# Substitutions in a minibinder against a RelE/ParE family toxin

The target is a type II toxin-antitoxin system RelE/ParE family toxin from Gammaproteobacteria.

Target sequence: MYKIELSTAAAKIYLRLPFSVRSQMDSRLQLLAQDPYARNNNIKLLTGEKGCYRLRVGDWRIIYEIVNDSLTIYVIKIGQRKEVYIHEDAPTDYLKK

Starting binder sequence: QERSLTREEREILTDFIGGLRRALREAEKAARKGKSIKEAKNYAFQANIISTYIYSILKRIAQ

The predicted pose of the binder on its target:
């Protein structure tokens, strides 16, 4: 089972989440920790950001990376859709990969 | 002897320790009532996240 670690920015937001939002987020993070590679319609590999993923939880987004050497899911950012500036429609250079 | 914590460090730690206590209290309530393993597991998981963050701060400060 993977461990969840939070960046300082993510931790501050996590602590202040409304109870119902945090409860829903905890449930999703538990599933992620059990198998971070399982199919999940709420997970997206972010274009242009190597090894970064987005997990959607209602109006909230969790940006994270998977650190397999330490079996850790490192949560970089937690924010509402507007505050997590990652767009699938944003211009992307497909040749940068 | 270890250095003293700064005011900012104390504030952050106090906030997160308070969060940990609340999560553990909820996990205890769920376990004592015997109502839902899922509920107790969810609060224990929350406690783990908070505790892991607290330790990461303390580990960084101790370096």
């Amino acid at each position: 089972m993977y461990k969840i670690e939070l960046s300082t920015a993510a931790a501050k937001i996590y602590l202040r989440l409304p109870f119902s939002v945090r409860s829903q987020m905890d449930s999703r993070l538990q599933l992620l920790a059990q198998d971070p590679y399982a199919r999940n319609n709420n997970i997206k590999l972010l274009t242009g950001e190597k090894g970064c993923y987005r997990l959607r939880v209602g109006d909230w987004r969790i940006i994270y990376e998977i650190v397999n050497d330490s079996l850790t899911i490192y949560v970089i950012k937690i924010g509402q859709r507007k505050e997590v500036y990652i767009h699938e429609d944003a211009p992307t250079d497909y040749l940068k990969k | 002897q270890e250095r003293s914590l700064t005011r900012e460090e104390r504030e952050i730690l106090t906030d997160f320790i308070g969060g940990l206590r609340r999560a553990l209290r909820e996990a205890e309530k769920a376990a004592r009532k015997g109502k839902s393993i899922k509920e107790a597991k969810n609060y224990a998981f929350q406690a783990n996240i908070i505790s892991t963050y607290i330790y990461s701060i303390l580990k960084r400060i101790a370096q």

Every structure and outcome here is a computed prediction, and none comes from measurement.

## Asn42 to Thr and Ile49 to Gly

On the binder's second helix, Asn42 hydrogen-bonds to target Ser23 and Gln30, while Ile49 rests against target Ile4, Leu6 and Tyr14. Replacing them with Thr and Gly is predicted to hurt binding badly relative to the starting design.

The variant cannot be placed reliably on the target. Glycine leaves no side chain to cover the hydrophobic patch and tends to loosen helices, though either substitution could be responsible.

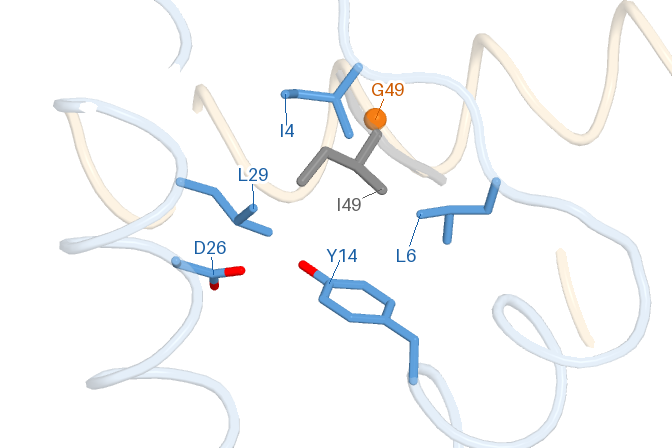
Ile49 to Gly, overlaid on the earlier pose, with the old side chain gray, the new residue orange and target Ile4, Leu6 and Tyr14 blue. These views use one predicted model apiece and draw its polar contacts as dashes; a bond that most other predictions lack is treated as absent in the text.

## Lys41 to Met and Gln46 to Met

Binder Lys41 grazes target Gln30 and Gln34. Binder Gln46 lies against target Tyr14, Arg22 and Asp26, hydrogen-bonding to the last two. With methionine at both positions, the predicted change in binding is a decrease.

Met41 brushes Gln30, and Met46 still meets Tyr14 and Arg22 but makes neither hydrogen bond. Losing the amide plausibly contributes, although the two effects cannot be separated here.

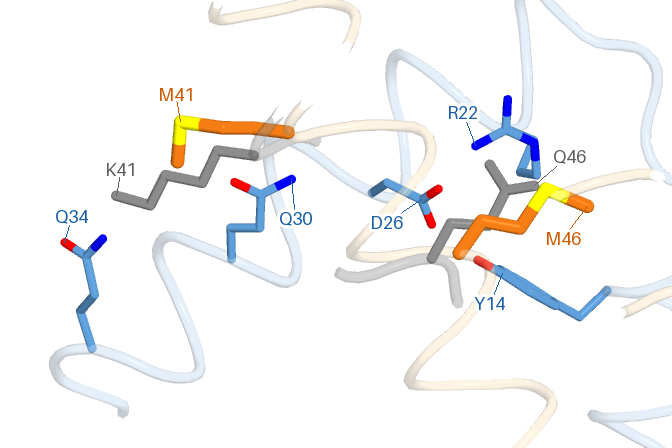
Gln46 to Met and Lys41 to Met, with target Tyr14, Arg22, Asp26, Gln30 and Gln34.

## Asn42 to Ile and Tyr53 to Arg

This variant replaces Asn42, the partner of target Ser23 and Gln30, along with Tyr53, which covers target Thr8 and Ala11 and hydrogen-bonds to Thr8. The interface is expected to become much weaker.

No dependable bound structure emerges. Isoleucine's side chain cannot hydrogen-bond, and arginine puts a flexible charge where a ring was, so both may cost something.

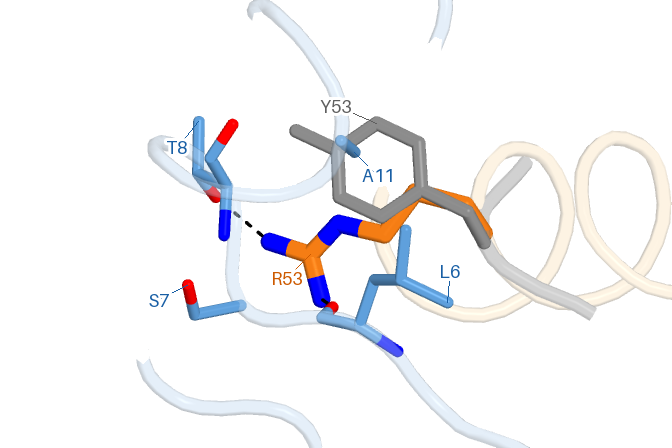
Tyr53 to Arg, with target Leu6, Ser7, Thr8 and Ala11.

## Ile49 to Leu

Binder Ile49, seated on target Ile4, Leu6 and Tyr14, becomes its isomer leucine. This leaves predicted binding about where it was, and the substitution is not kept.

Leu49 touches the same residues, suggesting that the patch accepts either branching pattern. Elsewhere, binder Arg60 gains a hydrogen bond to target Thr8, and binder Gln46 loses its packing against target Asp26.

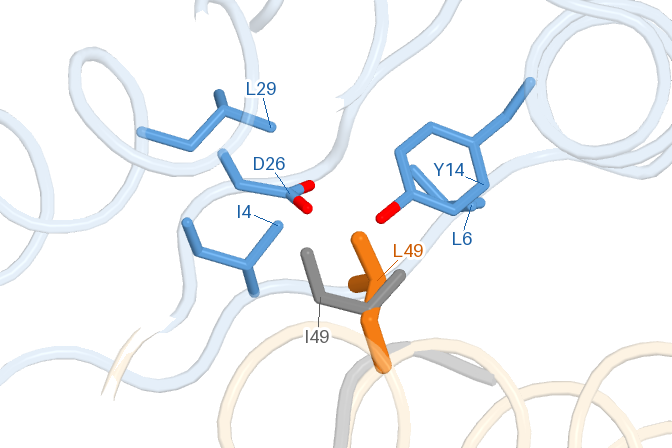
Ile49 to Leu, with target Ile4, Leu6 and Tyr14.

## Phe16 to Val and Asn42 to Thr

Phe16, on the binder's first helix, covers target Ala11 and Leu15. It shrinks to valine while Asn42, bonded to target Ser23 and Gln30, becomes threonine. The computed result is a large decrease in binding.

Val16 reaches only Leu15, and Thr42 leans on target Asp26 without the old hydrogen bonds. Binder Tyr53 loses its bond to target Thr8, while binder Ile50 picks up Leu15. That extra contact probably cannot offset the losses.

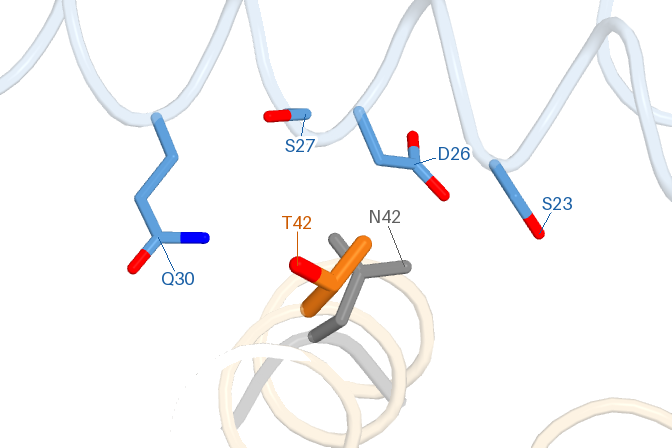
Asn42 to Thr, with target Ser23, Asp26, Ser27 and Gln30.

## Asn42 to Gln

Here the binder amide that links target Ser23 and Gln30 moves outward by one methylene group. The modelled interface becomes far weaker.

Gln42 touches and hydrogen-bonds to Ser23 but misses Gln30, and binder Gln46 stops packing against target Asp26. Hydrogen bonds depend on distance and angle, so this site likely needs asparagine's length as well as its chemistry.

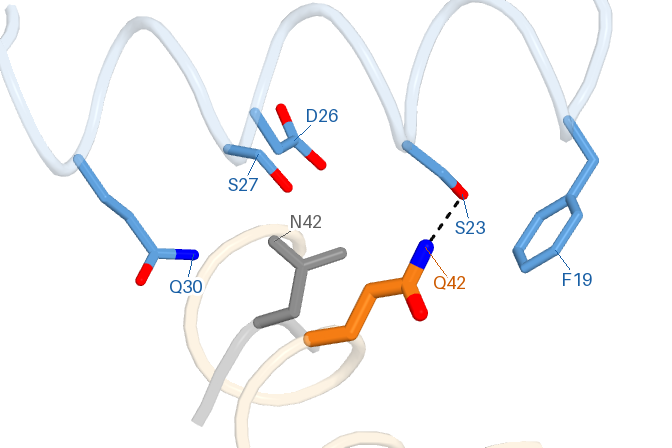
Asn42 to Gln, with target Ser23, Asp26, Ser27 and Gln30.

## Lys41 to Ser and Ile50 to Val

Two lightly engaged binder residues are shortened: Lys41, near target Gln30 and Gln34, and Ile50, which skims target Tyr14. The pair is predicted to hurt binding severely.

Ser41 still grazes Gln30, and Val50 still grazes Tyr14. The contacts do not explain so large a loss. One possibility is helix stability, since both new residues favor helices less than those they replace.

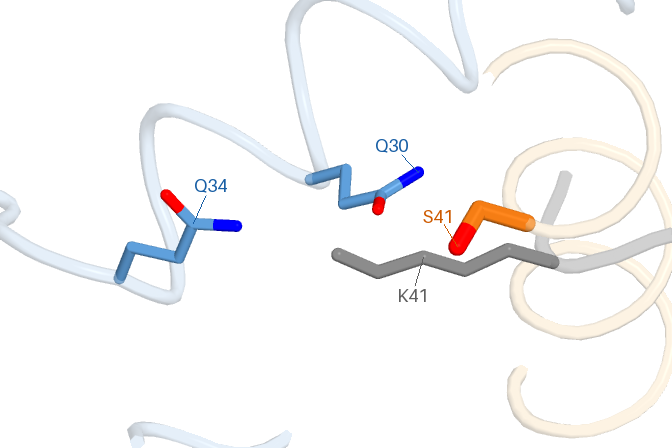
Lys41 to Ser, with target Gln30 and Gln34.

## Asp15 to Glu and Tyr53 to Thr

Binder Asp15 forms a salt bridge with target Arg16, and binder Tyr53 sits on target Thr8 and Ala11. With Glu and Thr in their places, the computed change in binding is essentially none, so the starting design remains the running best.

Glu15 keeps the bridge, while Thr53 contacts target Leu6 and hydrogen-bonds to its backbone. Binder Ile12, Phe16 and Ile50 gain contacts with target Thr8, Lys12 and Leu15, respectively, which may compensate for the missing ring.

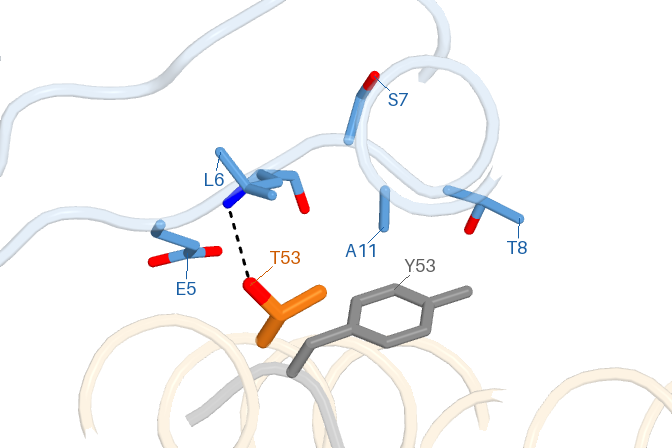
Tyr53 to Thr, with target Leu6, Thr8 and Ala11.

## Asp15 to Glu

Now Asp15, the binder's partner for target Arg16, is lengthened on its own. The interface is expected to become neither appreciably stronger nor weaker, and Asp15 stays.

Glu15 holds the salt bridge and also touches target Leu15. Arginine's flexibility may let it meet a carboxylate at either length.

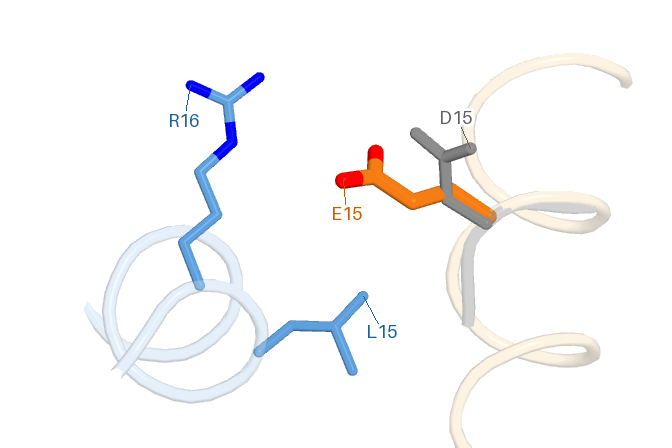
Asp15 to Glu, with target Leu15 and Arg16.

## Phe16 to Leu

The binder ring covering target Ala11 and Leu15 gives way to a smaller aliphatic side chain. This is predicted to hurt binding greatly.

The variant has no trustworthy placement from which to read contacts. Because leucine is also hydrophobic, the ring's size and flat shape probably matter, which fits the earlier variant carrying Val16.

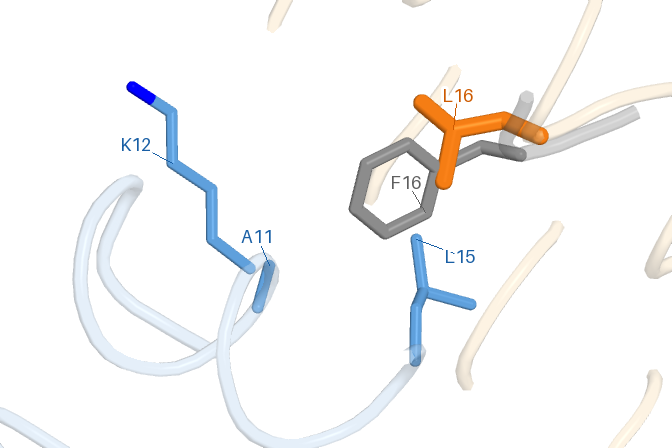
Phe16 to Leu, with target Ala11, Lys12 and Leu15.

## Asn42 to Asp and Gln46 to Leu

Two binder amides change together: Asn42, bonded to target Ser23 and Gln30, and Gln46, bonded to target Arg22 and Asp26. Predicted binding shows a steep decrease.

How this variant would sit on the target is uncertain. Asp42 loses a hydrogen-bond donor and may be repelled by target Asp26, while Leu46 offers no polar group at all.

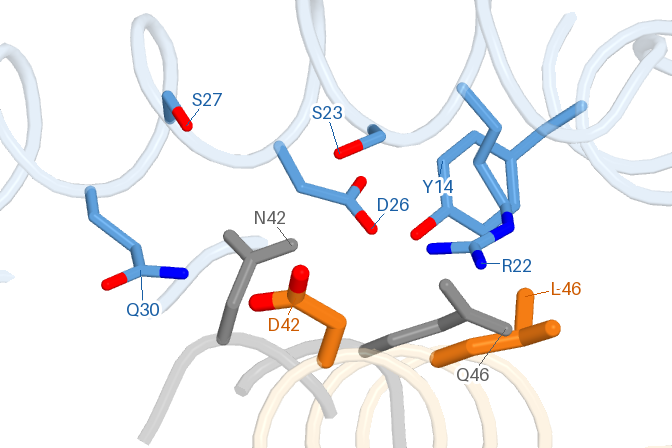
Gln46 to Leu and Asn42 to Asp, with target Arg22, Ser23, Asp26 and Gln30.

## Lys41 to Ser and Ile49 to Asn

Binder Lys41, just reaching target Gln30 and Gln34, is shortened, and Ile49, against target Ile4, Leu6 and Tyr14, turns polar. The modelled interface becomes much weaker.

Again there is no reliable complex. Burying an amide among hydrophobic residues is probably costly, but Ser41 also appeared in another poor variant and may share the blame.

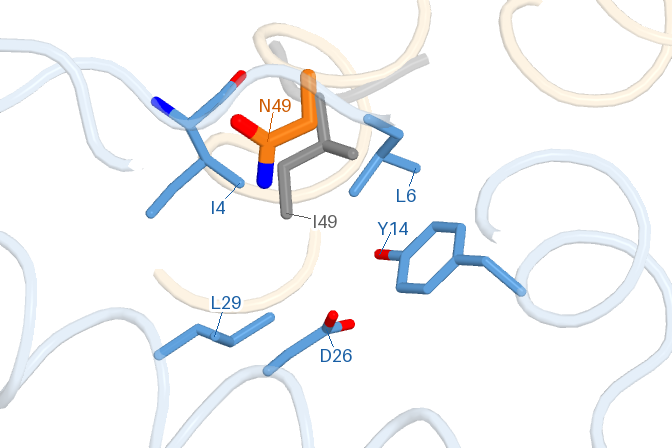
Ile49 to Asn, overlaid on the earlier pose, with target Ile4, Leu6 and Tyr14.

## Ile57 to Leu

Ile57, late in the binder's second helix, makes no lasting contact with the target. Changing it to leucine is predicted to help binding, and this variant becomes the running best.

Leu57 makes no lasting contact either. Binder Arg60 gains a hydrogen bond to target Thr8, and binder Gln46 loses its packing against target Asp26. The same shifts accompanied Ile49 to Leu without benefit, so they do not explain the gain. Leucine's greater preference for helices might.

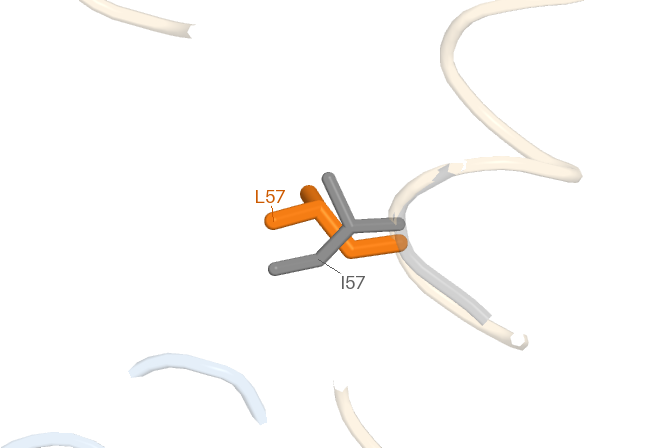
Ile57 to Leu, with no target residue near enough to draw.

## Lys41 to Leu

With Leu57 carried forward, binder Lys41 is replaced alone beside target Gln30 and Gln34, which it only skims. The predicted change in binding is a decrease.

Leu41 brushes Gln30, and its neighbor Asn42 loses a hydrogen bond that the running best makes to the backbone of target Ser27. Lysine may suit this polar edge better and indirectly help position Asn42.

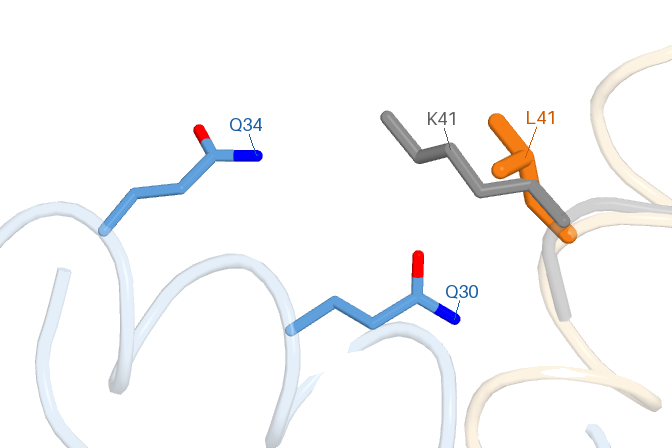
Lys41 to Leu, with target Gln30 and Gln34.

## Lys41 to Asn and Phe45 to Leu

Binder Phe45 spans target Ile4, Asp26, Leu29 and Gln30, with Lys41 at the margin by target Gln30 and Gln34. Under these two substitutions, the interface is expected to become far weaker.

Asn41 hydrogen-bonds to Gln30, but Leu45 retains only Asp26 and Gln30. Binder Asp15, Asn42 and Thr52 also lose their links to target Arg16, Gln30 and Lys3, respectively. Leucine may be too small for this site, and Asn41 may compete with Asn42 for Gln30.

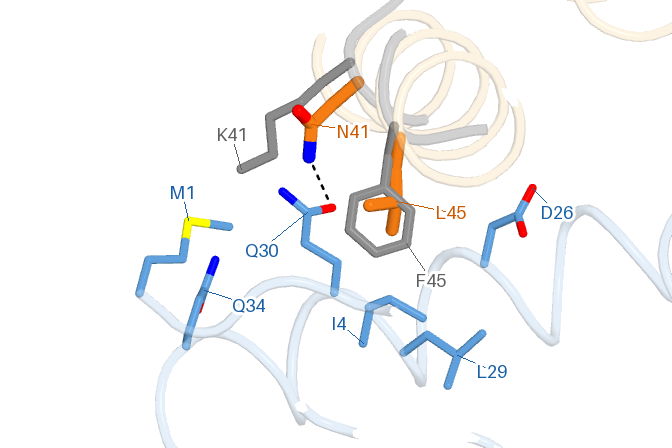
Phe45 to Leu and Lys41 to Asn, with target Ile4, Asp26, Leu29 and Gln30.

## Gln46 to Leu

In the running best, Gln46 lies against target Tyr14 and Arg22 and hydrogen-bonds to target Arg22 and Asp26. Leucine here hurts predicted binding.

Leu46 preserves the packing but neither bond. Binder Asn42 trades its bonds to target Gln30 and the Ser27 backbone for one to Arg22, and binder Phe45 leaves target Ile4. The amide likely helps hold the helix in register.

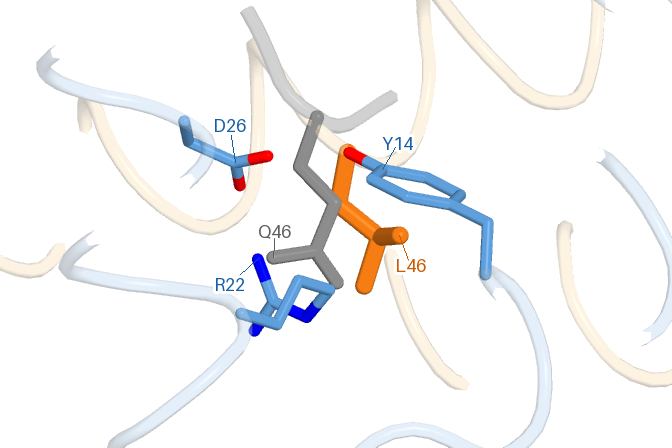
Gln46 to Leu, with target Tyr14, Arg22 and Asp26.

## Ile12 to Phe and Ile50 to Leu

Ile12, on the binder's first helix, has no persistent target contact, while Ile50 now rests on target Tyr14. With Phe and Leu in their places, computed binding increases, and both are kept.

Phe12 reaches target Thr8 and Lys12, and Leu50 stays on Tyr14. The larger ring plausibly adds buried surface, but neither substitution is tried alone, so the credit belongs to the pair.

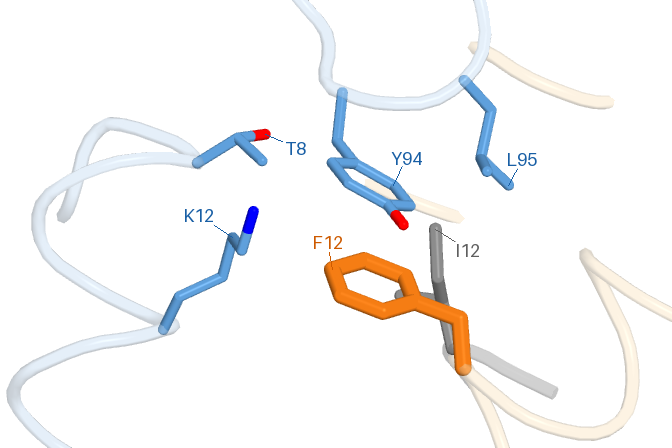
Ile12 to Phe, with target Thr8, Lys12, Tyr94 and Leu95.

## The final design and what the target wants

The best design overall combines Ile12 to Phe, Ile50 to Leu and Ile57 to Leu. It is predicted to bind better than the start, with a confidently modelled interface.

Final binder sequence: QERSLTREEREFLTDFIGGLRRALREAEKAARKGKSIKEAKNYAFQANILSTYIYSLLKRIAQ

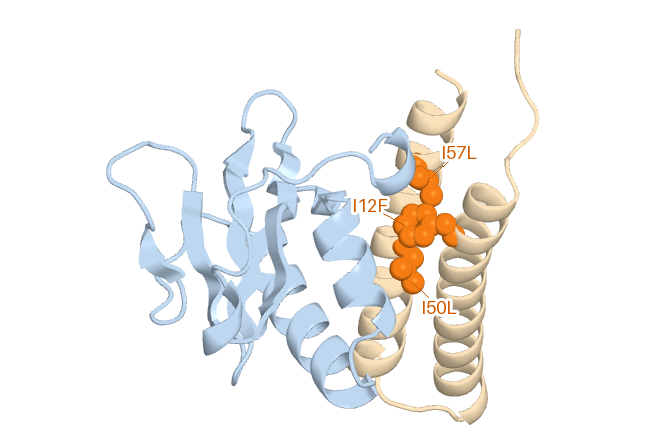
The final complex, with the target pale blue, the binder pale orange and the side chains that differ from the start as orange spheres.

The predictions favor a second helix with two well-placed amides: Asn42 for target Ser23, Ser27 and Gln30, and Gln46 for target Arg22 and Asp26. Beside them, they favor hydrophobic cover, with Phe45 over target Met1, Ile4 and Leu29, and Ile or Leu at binder position 49 over target Ile4, Leu6 and Tyr14. On the first helix, they favor Phe16 against target Ala11 and Leu15, and Phe12 against target Thr8 and Lys12, at least alongside Leu50.

Binder positions with little direct contact count too, with Lys preferred at 41 and Leu at 57. Position 15 accepts either acid, and Tyr53 can give way to Thr, at least together with Glu15. The predictions argue against lengthening Asn42, making Gln46 nonpolar or shrinking Phe16. On the less direct evidence of paired substitutions, they also discourage a smaller residue at 45, Gly or Asn at 49, and Arg at 53.